User: I have two sequences to work from.
Target, an Rpn family recombination-promoting nuclease/putative transposase from Cyanophyceae: MAKRADIGSKRLISLAPNAWVQWVTGNPQVRASQLLDAEFQWISRESDVIVKASSPEHSEFLILNELQLRYDQNMPQRMRNYVALAEEKYNLSANPVLINILPPPGTVTIENCYDKEFMGLKARQDYRVINLWEVEAELVLEQPLPPLFPFVPILKGGGSESKLRSAVQALRADQTLNQLEPLLEVV
Starting binder, a 66-residue minibinder: SEEEKKKMEEEYDKEAEKALEEYIKLAEKILKDKDLDKEDKKIAKQIKNIFKIISKLMKEFIKENQ
Which part of the target does the binder face, and with what?

Expert: Two binder helices joined by a short loop cover a mostly nonpolar surface edged with charge. Binder helix 1 runs along the target's proline-rich loop (Leu102 to Thr107), then Pro153 and Ile154, then the target helix carrying Glu161, Leu164 and Arg165. Binder helix 2 covers Val168, Leu171 and Arg172 on that same target helix, then Pro150, Phe151 and the loop around Leu69 and Arg70. Binder acids pair with target arginines: Asp13 with Arg70, Asp33 with Arg165, and Asp37 and Asp40 with Arg172. The structures and the binding effects discussed here are all computed; nothing has been measured.

User: Start with the loop and helix 2. True or false: p.Asp33Asn plus p.Phe51Trp would boost the binder's affinity for the target.

Expert: False; predicted affinity goes down, and by a large margin. In the starting design, binder Asp33 forms a salt bridge with target Arg165, and binder Phe51 sits against target Pro153 and Ile154. With both substitutions, the model no longer places either residue reliably, so there are no new contacts to read. Asparagine has no charge to offer Arg165, which may contribute, but the two changes can't be separated. The starting design remains the current lead.

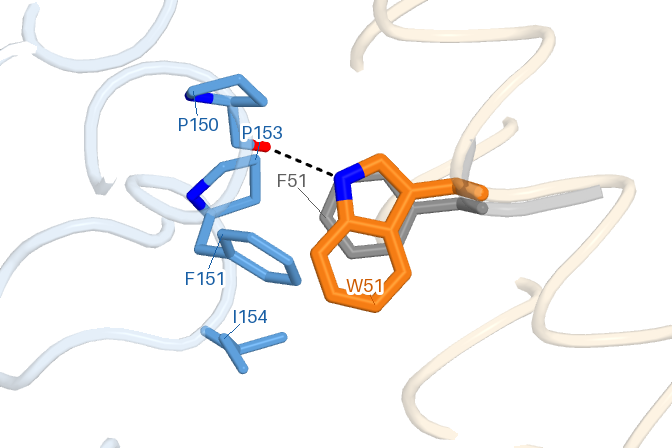
Binder p.Phe51Trp near target Pro150, Phe151, Pro153 and Ile154, with the old side chain gray, the new one orange and the target's residues blue. Only one of the repeated predictions is pictured each time, with dashes for its possible hydrogen bonds; the text goes by what most predictions agree on, which may be fewer bonds.

User: Next, one substitution on each helix: p.Tyr12His on helix 1 and p.Met58Asn on helix 2. Tell me if the pair compromises binding.

Expert: It doesn't; it is predicted to strengthen binding by a large margin, and this design becomes the current lead. Binder Tyr12 lies against target Arg70, Pro104 and Pro105. His12 gives up Arg70 but covers Pro103, Pro104 and Pro105, and its side chain hydrogen-bonds to the backbone of Pro103. Binder Met58 only rests on Arg70, whereas Asn58 hydrogen-bonds to it and also touches Leu102. Nearby, binder Lys5 and Met8 now reach Thr107. A likely reason is that polar side chains satisfy polar groups here that the old ones left unpaired, though the pair shares the credit.

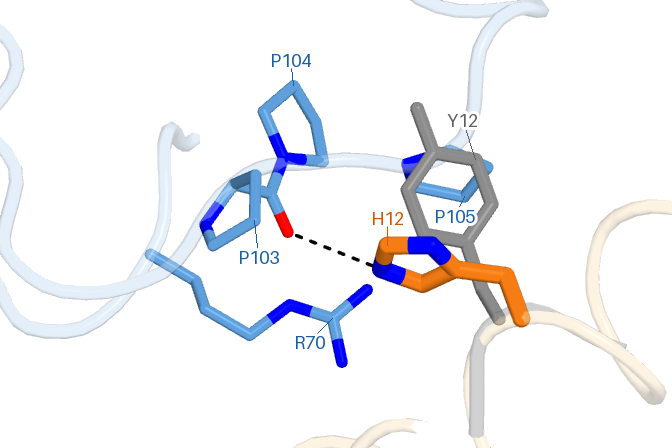
Binder p.Tyr12His beside target Arg70, Pro103, Pro104 and Pro105, with the old binder laid onto the new pose.

User: Staying on helix 2, does p.Ala44Glu with p.Asn49Asp sacrifice binding strength?

Expert: Yes, a great deal of strength is sacrificed in the prediction. In the current lead, binder Ala44 lightly touches target Val168 and Asn49 lightly touches Leu184. After the change, neither residue has a dependable position. Both substitutions put a negative charge beside a nonpolar target residue, which probably suits the site poorly. The current lead is unchanged.

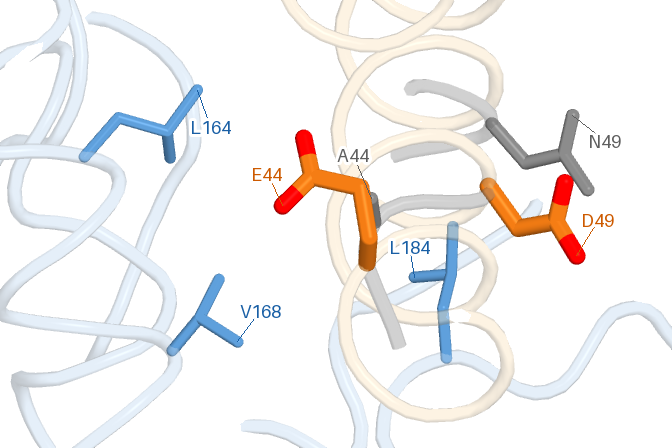
Binder p.Ala44Glu and p.Asn49Asp near target Leu164, Val168 and Leu184.

User: Now two nonpolar swaps on helix 2: would p.Ile47Met and p.Ile54Val tighten or loosen the grip on the target?

Expert: Loosen it, by a large predicted margin. Met47 actually touches more of the target than Ile47 does: it keeps Leu164 and Leu171 and adds Pro150, Pro153 and Ala167. Position 54 goes the other way. Ile54 sits against Leu102 and Phe151, while the shorter Val54 only grazes Leu69. That lost nonpolar contact may outweigh the gain at 47, but the design doesn't isolate it. The lead stays as it was.

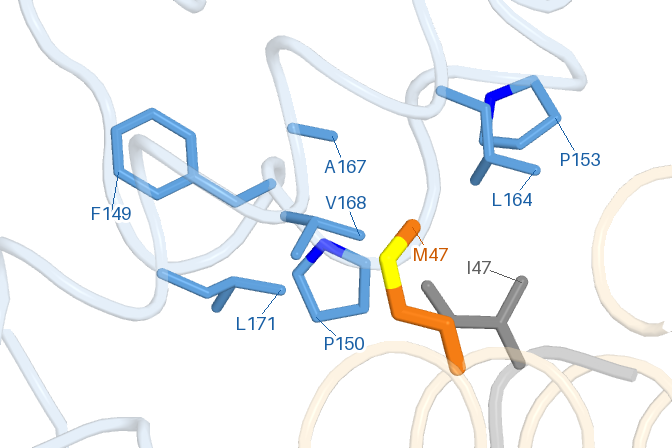
Binder p.Ile47Met near target Phe149, Pro150, Pro153, Leu164, Ala167, Val168 and Leu171.

User: Would the p.Ala16Ile, p.Asp40Glu variant be preferred over the current lead for engaging the target? One is on helix 1, the other near the start of helix 2.

Expert: Yes, it is predicted to bind better, and it becomes the current lead. Binder Ala16 has no lasting contact with the target; Ile16 lies against Leu102 and Pro103. At position 40, Asp pairs its charge with Arg172 and touches Val168. Glu40 still contacts both residues, but the salt bridge is no longer seen. The added nonpolar surface at 16 is a plausible source of the gain, though Glu40 could also contribute.

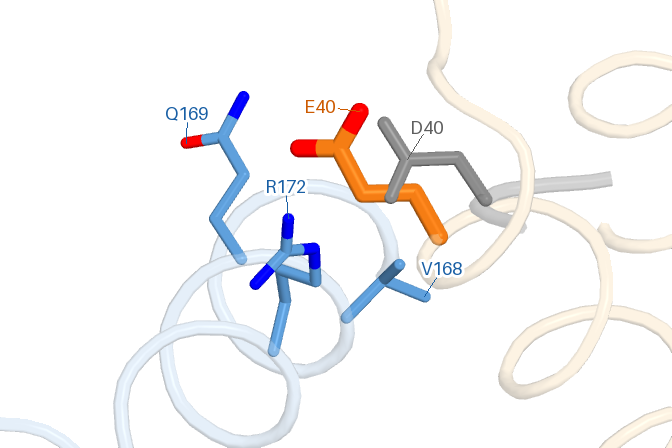
Binder p.Asp40Glu near target Val168, Gln169 and Arg172.

User: Does p.Glu9Leu on helix 1 together with p.Ile47Trp on helix 2 strengthen the binding of the binder to the target?

Expert: No, binding is predicted to get weaker. Binder Glu9 touches target Pro105 and hydrogen-bonds to Thr107; Leu9 keeps only the proline. Trp47 reaches much further than Ile47, contacting Phe149, Val152, Ala167, Val168 and Leu171 and hydrogen-bonding to the backbone of Phe149 and Pro150. Yet Ile16 and Ile54 both lose Leu102. Fitting so large a ring may disturb its neighbors, so extra contacts at one position needn't help overall. The current lead holds.

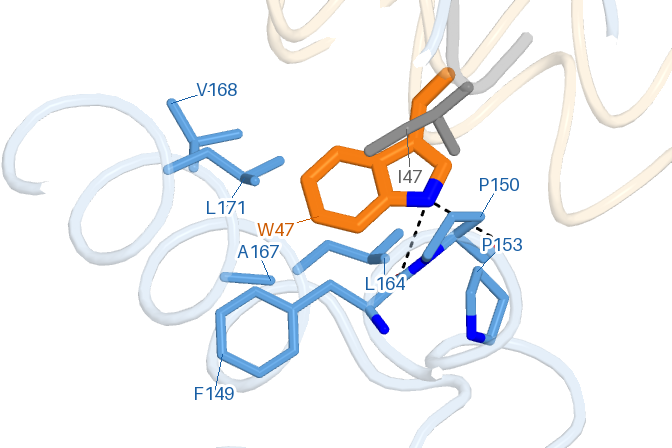
Binder p.Ile47Trp near target Phe149, Pro150, Pro153, Leu164, Ala167, Val168 and Leu171.

User: Back to helix 1. True or false: p.His12Ser with p.Leu20Phe would boost the binder's affinity for the target.

Expert: False; predicted affinity drops sharply. His12 covers three prolines, Pro103 to Pro105, and hydrogen-bonds to the backbone of Pro103. Ser12 touches only Pro105. Phe20 keeps Leu20's contact with Leu102 and adds Ile154, so its own contacts don't account for the loss. Serine is probably too small to cover the proline stretch. The lead doesn't change.

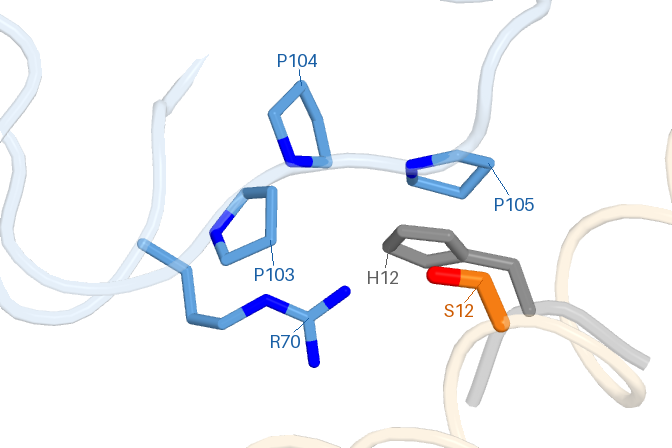
Binder p.His12Ser beside target Arg70, Pro103, Pro104 and Pro105.

User: Tell me if p.Ile43Ser and p.Phe61Arg, both on helix 2, compromise binding.

Expert: Yes, binding is predicted to be compromised. Binder Ile43 lies against target Val168, Leu171 and Arg172. Ser43 keeps the first two and hydrogen-bonds to the backbone of Arg172, but offers less nonpolar surface. Binder Phe61 rests on target Arg70, and Arg61 puts a second positive charge next to it. That like-charge pairing is a reasonable suspect, with the loss at 43 a possible partner. The current lead is kept.

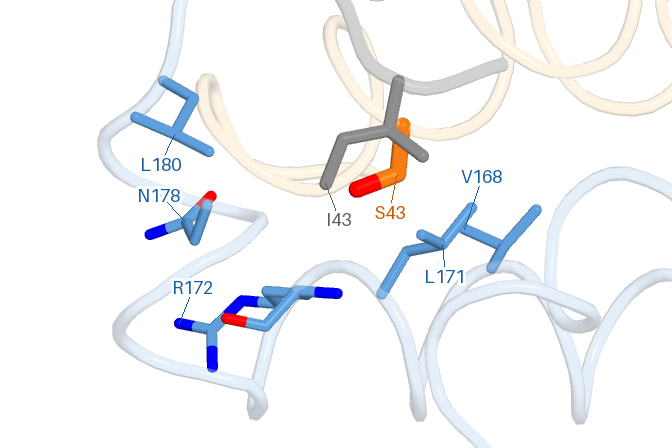
Binder p.Ile43Ser near target Val168, Leu171, Arg172, Asn178 and Leu180.

User: Does p.Glu40Tyr with p.Ile54Gln, again on helix 2, sacrifice binding strength?

Expert: Yes, a large share of it, according to the prediction. Tyr40 looks well placed: it keeps Val168 and Arg172, adds Gln169 and hydrogen-bonds to the backbone of Arg165. Gln54 is different, trading Ile54's contacts with Leu102 and Phe151 for Leu69 alone. A polar side chain probably fits poorly among those nonpolar residues, though a cost from Tyr40 can't be excluded. The lead stays in place.

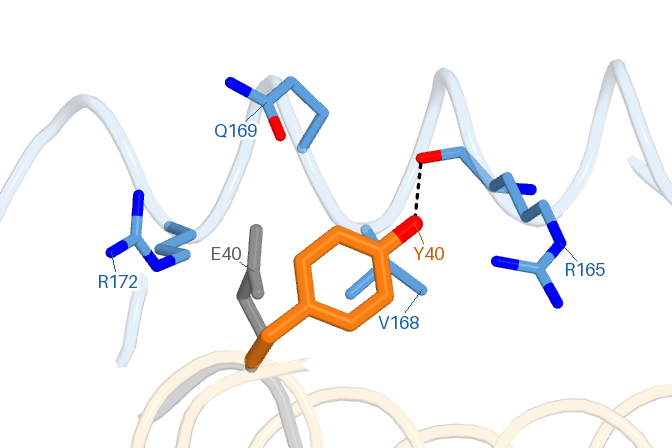
Binder p.Glu40Tyr near target Arg165, Val168, Gln169 and Arg172.

User: Further along helix 2, would p.Lys56Arg and p.Asn58Phe tighten or loosen the grip on the target?

Expert: Loosen it, in the prediction. Binder Lys56 has no lasting contact, and Arg56 barely reaches target Ala5. Asn58 hydrogen-bonds to Arg70 and touches Leu102; Phe58 touches both but can't make that hydrogen bond with its side chain. Ile54 also loses Leu102. Losing the polar link to Arg70 is the likelier cause. The current lead remains.

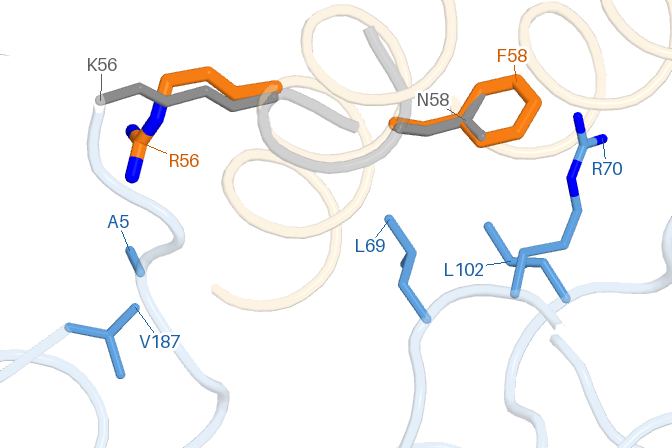
Binder p.Asn58Phe and p.Lys56Arg near target Ala5, Leu69, Arg70, Leu102 and Val187.

User: Would the p.Glu9Gln, p.Ala44Glu variant be preferred over the current lead for engaging the target?

Expert: No, the current lead is predicted to bind much better. Gln9 keeps target Pro105 but loses Glu9's hydrogen bond to Thr107. Glu44 does touch Leu164 and Val168, more than Ala44 manages, but it sets a charge against two nonpolar residues, which may be costly. Contacts from binder Leu20 to Leu102 and from Lys29 to Glu161 also disappear. The lead is retained.

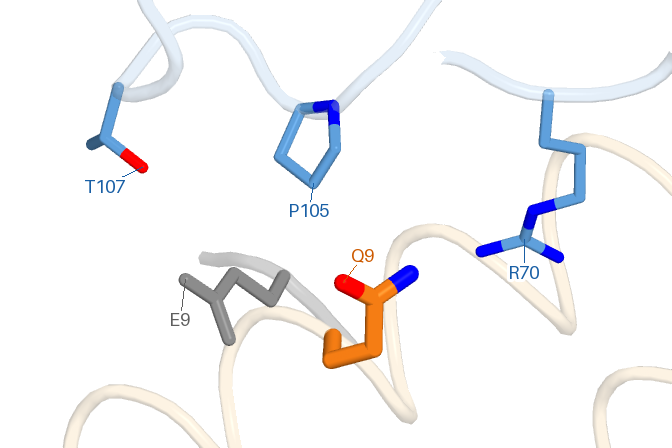
Binder p.Glu9Gln near target Arg70, Pro105 and Thr107.

User: Two neighbors on helix 1 now: does p.His12Phe with p.Asp13Asn strengthen the binding of the binder to the target?

Expert: No, binding is predicted to get weaker. Phe12 still covers Pro103, Pro104 and Pro105 but loses the hydrogen bond to the backbone of Pro103. Asn13 keeps a hydrogen bond to Arg70 in place of Asp13's salt bridge. Both residues stay in contact yet lose a polar or charged interaction, which probably explains the drop, in shares that can't be assigned. The lead is unaltered.

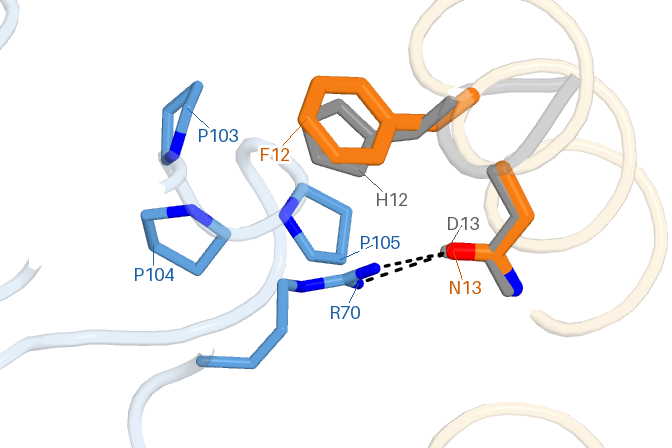
Binder p.His12Phe and p.Asp13Asn near target Arg70, Pro103, Pro104 and Pro105.

User: True or false: p.Glu40Asp with p.Ile47His, both on helix 2, would boost the binder's affinity for the target.

Expert: False; predicted affinity falls by a large margin. Asp40 regains the salt bridge with Arg172 and keeps Val168. His47 keeps Pro150 and Leu164 and adds a hydrogen bond to the backbone of Phe149. On paper both positions look sound, and the only listed loss is Ile16's contact with Leu102. The contacts don't explain so large a drop. The current lead carries on.

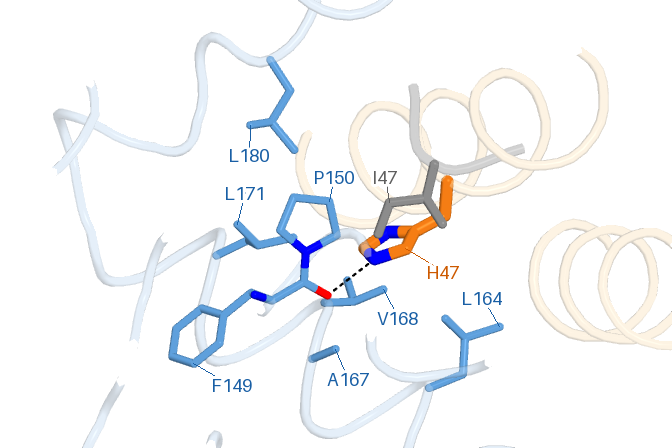
Binder p.Ile47His near target Phe149, Pro150, Leu164, Ala167, Val168, Leu171 and Leu180.

User: Tell me if p.Asp13Gly on helix 1 and p.Ile54Thr on helix 2 compromise binding.

Expert: Yes, binding is predicted to be badly compromised. Gly13 has no side chain to pair with Arg70, so the salt bridge goes and only a faint touch remains. Thr54 merely brushes Leu69 and Leu102, where Ile54 sits firmly against Leu102 and Phe151. Lost charge pairing and lost nonpolar surface are both plausible causes. The lead stands.

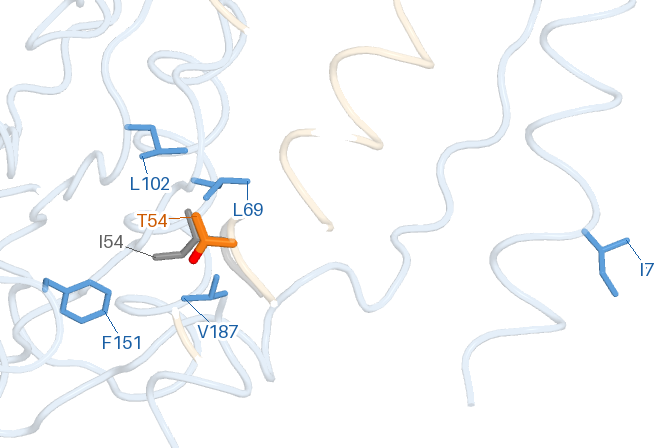
Binder p.Ile54Thr near target Ile7, Leu69, Leu102, Phe151 and Val187.

User: Does p.Asp37Asn in the loop with p.Phe61Tyr on helix 2 sacrifice binding strength?

Expert: Yes, some strength is predicted to be lost. Binder Asp37 forms a salt bridge with target Arg172, while the uncharged Asn37 hardly touches it. Tyr61 keeps Phe61's contact with Arg70 and gains a hydrogen bond to the backbone of Tyr71. The contacts therefore point toward position 37, without proving it. The current lead is still the one to build on.

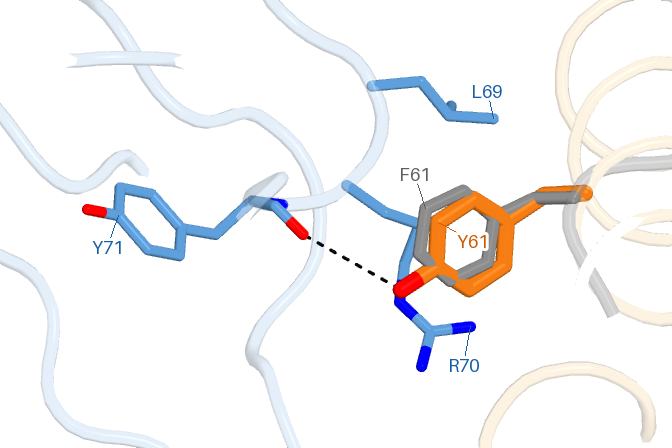
Binder p.Phe61Tyr near target Leu69, Arg70 and Tyr71.

User: Would p.Ile30Tyr on helix 1 and p.Ile47Pro on helix 2 tighten or loosen the grip on the target?

Expert: Loosen it, by a large predicted margin. Ile30 lies against target Leu164 and Arg165, and Ile47 against Pro150 and Leu164. Neither replacement is placed with confidence, so no contacts can be compared. Proline is a well-known helix breaker, and putting one within helix 2 is a likely problem. The lead is not replaced.

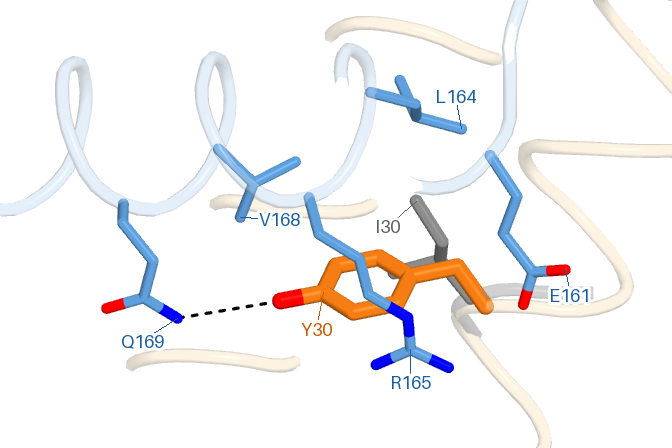
Binder p.Ile30Tyr near target Glu161, Leu164, Arg165, Val168 and Gln169.

User: Would the p.Lys29Asp, p.Ile30Phe variant, on helix 1, be preferred over the current lead for engaging the target?

Expert: No, the current lead is predicted to bind better. Binder Lys29 forms a salt bridge with target Glu161; Asp29 has the same charge as Glu161 and makes no lasting contact. Phe30 keeps Leu164 and Arg165 and adds Glu161 and Val168. The reversed charge at 29 is the more natural explanation, though Phe30 isn't cleared. The lead persists.

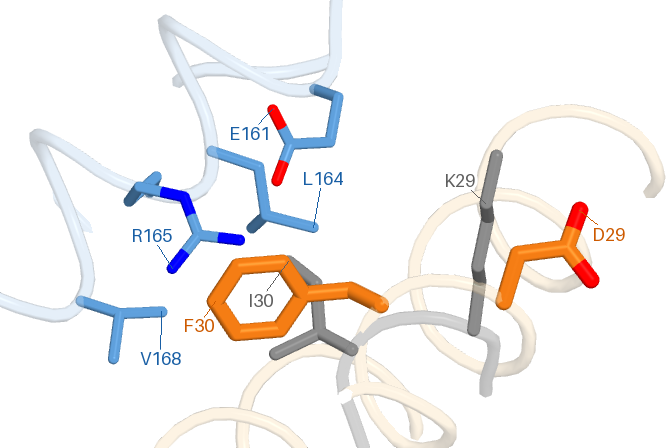
Binder p.Ile30Phe and p.Lys29Asp near target Glu161, Leu164, Arg165 and Val168.

User: Does p.Tyr23Lys on helix 1 with p.Ile43Glu on helix 2 strengthen the binding of the binder to the target?

Expert: No, binding is predicted to get weaker. Binder Tyr23 covers target Pro153 and Ile154 and hydrogen-bonds to the backbone of Pro153; Lys23 keeps only the contact with Pro153. Glu43 keeps Leu171 and Arg172 but loses Val168. Charged side chains probably replace nonpolar ones poorly here, and both changes may matter. The current lead is not displaced.

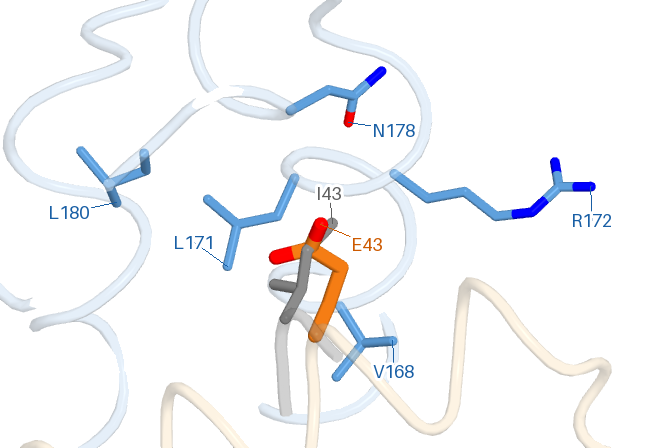
Binder p.Ile43Glu near target Val168, Leu171, Arg172, Asn178 and Leu180.

User: So which design comes out on top, and what does this target want from a binder?

Expert: The best is the one carrying p.Tyr12His, p.Met58Asn, p.Ala16Ile and p.Asp40Glu, predicted to bind far better than the starting design.
Final binder: SEEEKKKMEEEHDKEIEKALEEYIKLAEKILKDKDLDKEEKKIAKQIKNIFKIISKLNKEFIKENQ

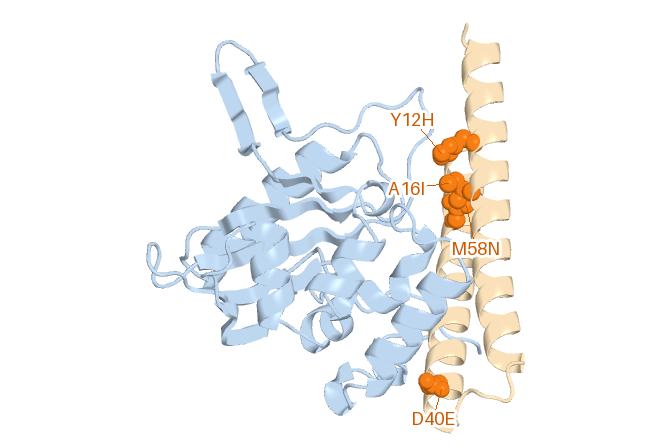
The whole final complex, with the target pale blue, the binder pale orange and the side chains that differ from the start shown as orange spheres.

Expert: As for the target, the predictions favor a binder that covers its nonpolar patches and answers its charges. Against the proline-rich loop, position 12 does best with a side chain that both covers the prolines and hydrogen-bonds to the backbone: His is favored over Tyr, Ser and Phe. Ile16 adds nonpolar cover on Leu102 and Pro103. Glu9 is worth keeping, since Leu and Gln both lose its link to Thr107 in designs that fare worse.

Around Arg70, the predictions favor Asp13 for charge, Asn58 for a hydrogen bond and an aromatic ring at 61; a positive charge there looks unwise. Asp33 and Asp37 suit Arg165 and Arg172, and Lys29 suits Glu161. At position 40, Glu is present in the best design, but its own effect is never isolated.

In the nonpolar center, Ile43, Ile47 and Ile54 are best left alone. Val, Gln and Thr at 54 all lose contact and accompany large drops. At 47, Met, Trp, His and Pro all accompany losses, even when contacts increase, so counting contacts is a poor guide there. Ala44 should stay small and uncharged, because both designs with Glu there fall sharply. Tyr23 and Phe51 appear to suit Pro153 and Ile154.

Because every design changes two residues at once, these are leanings rather than proofs, and testing the substitutions singly would sharpen them.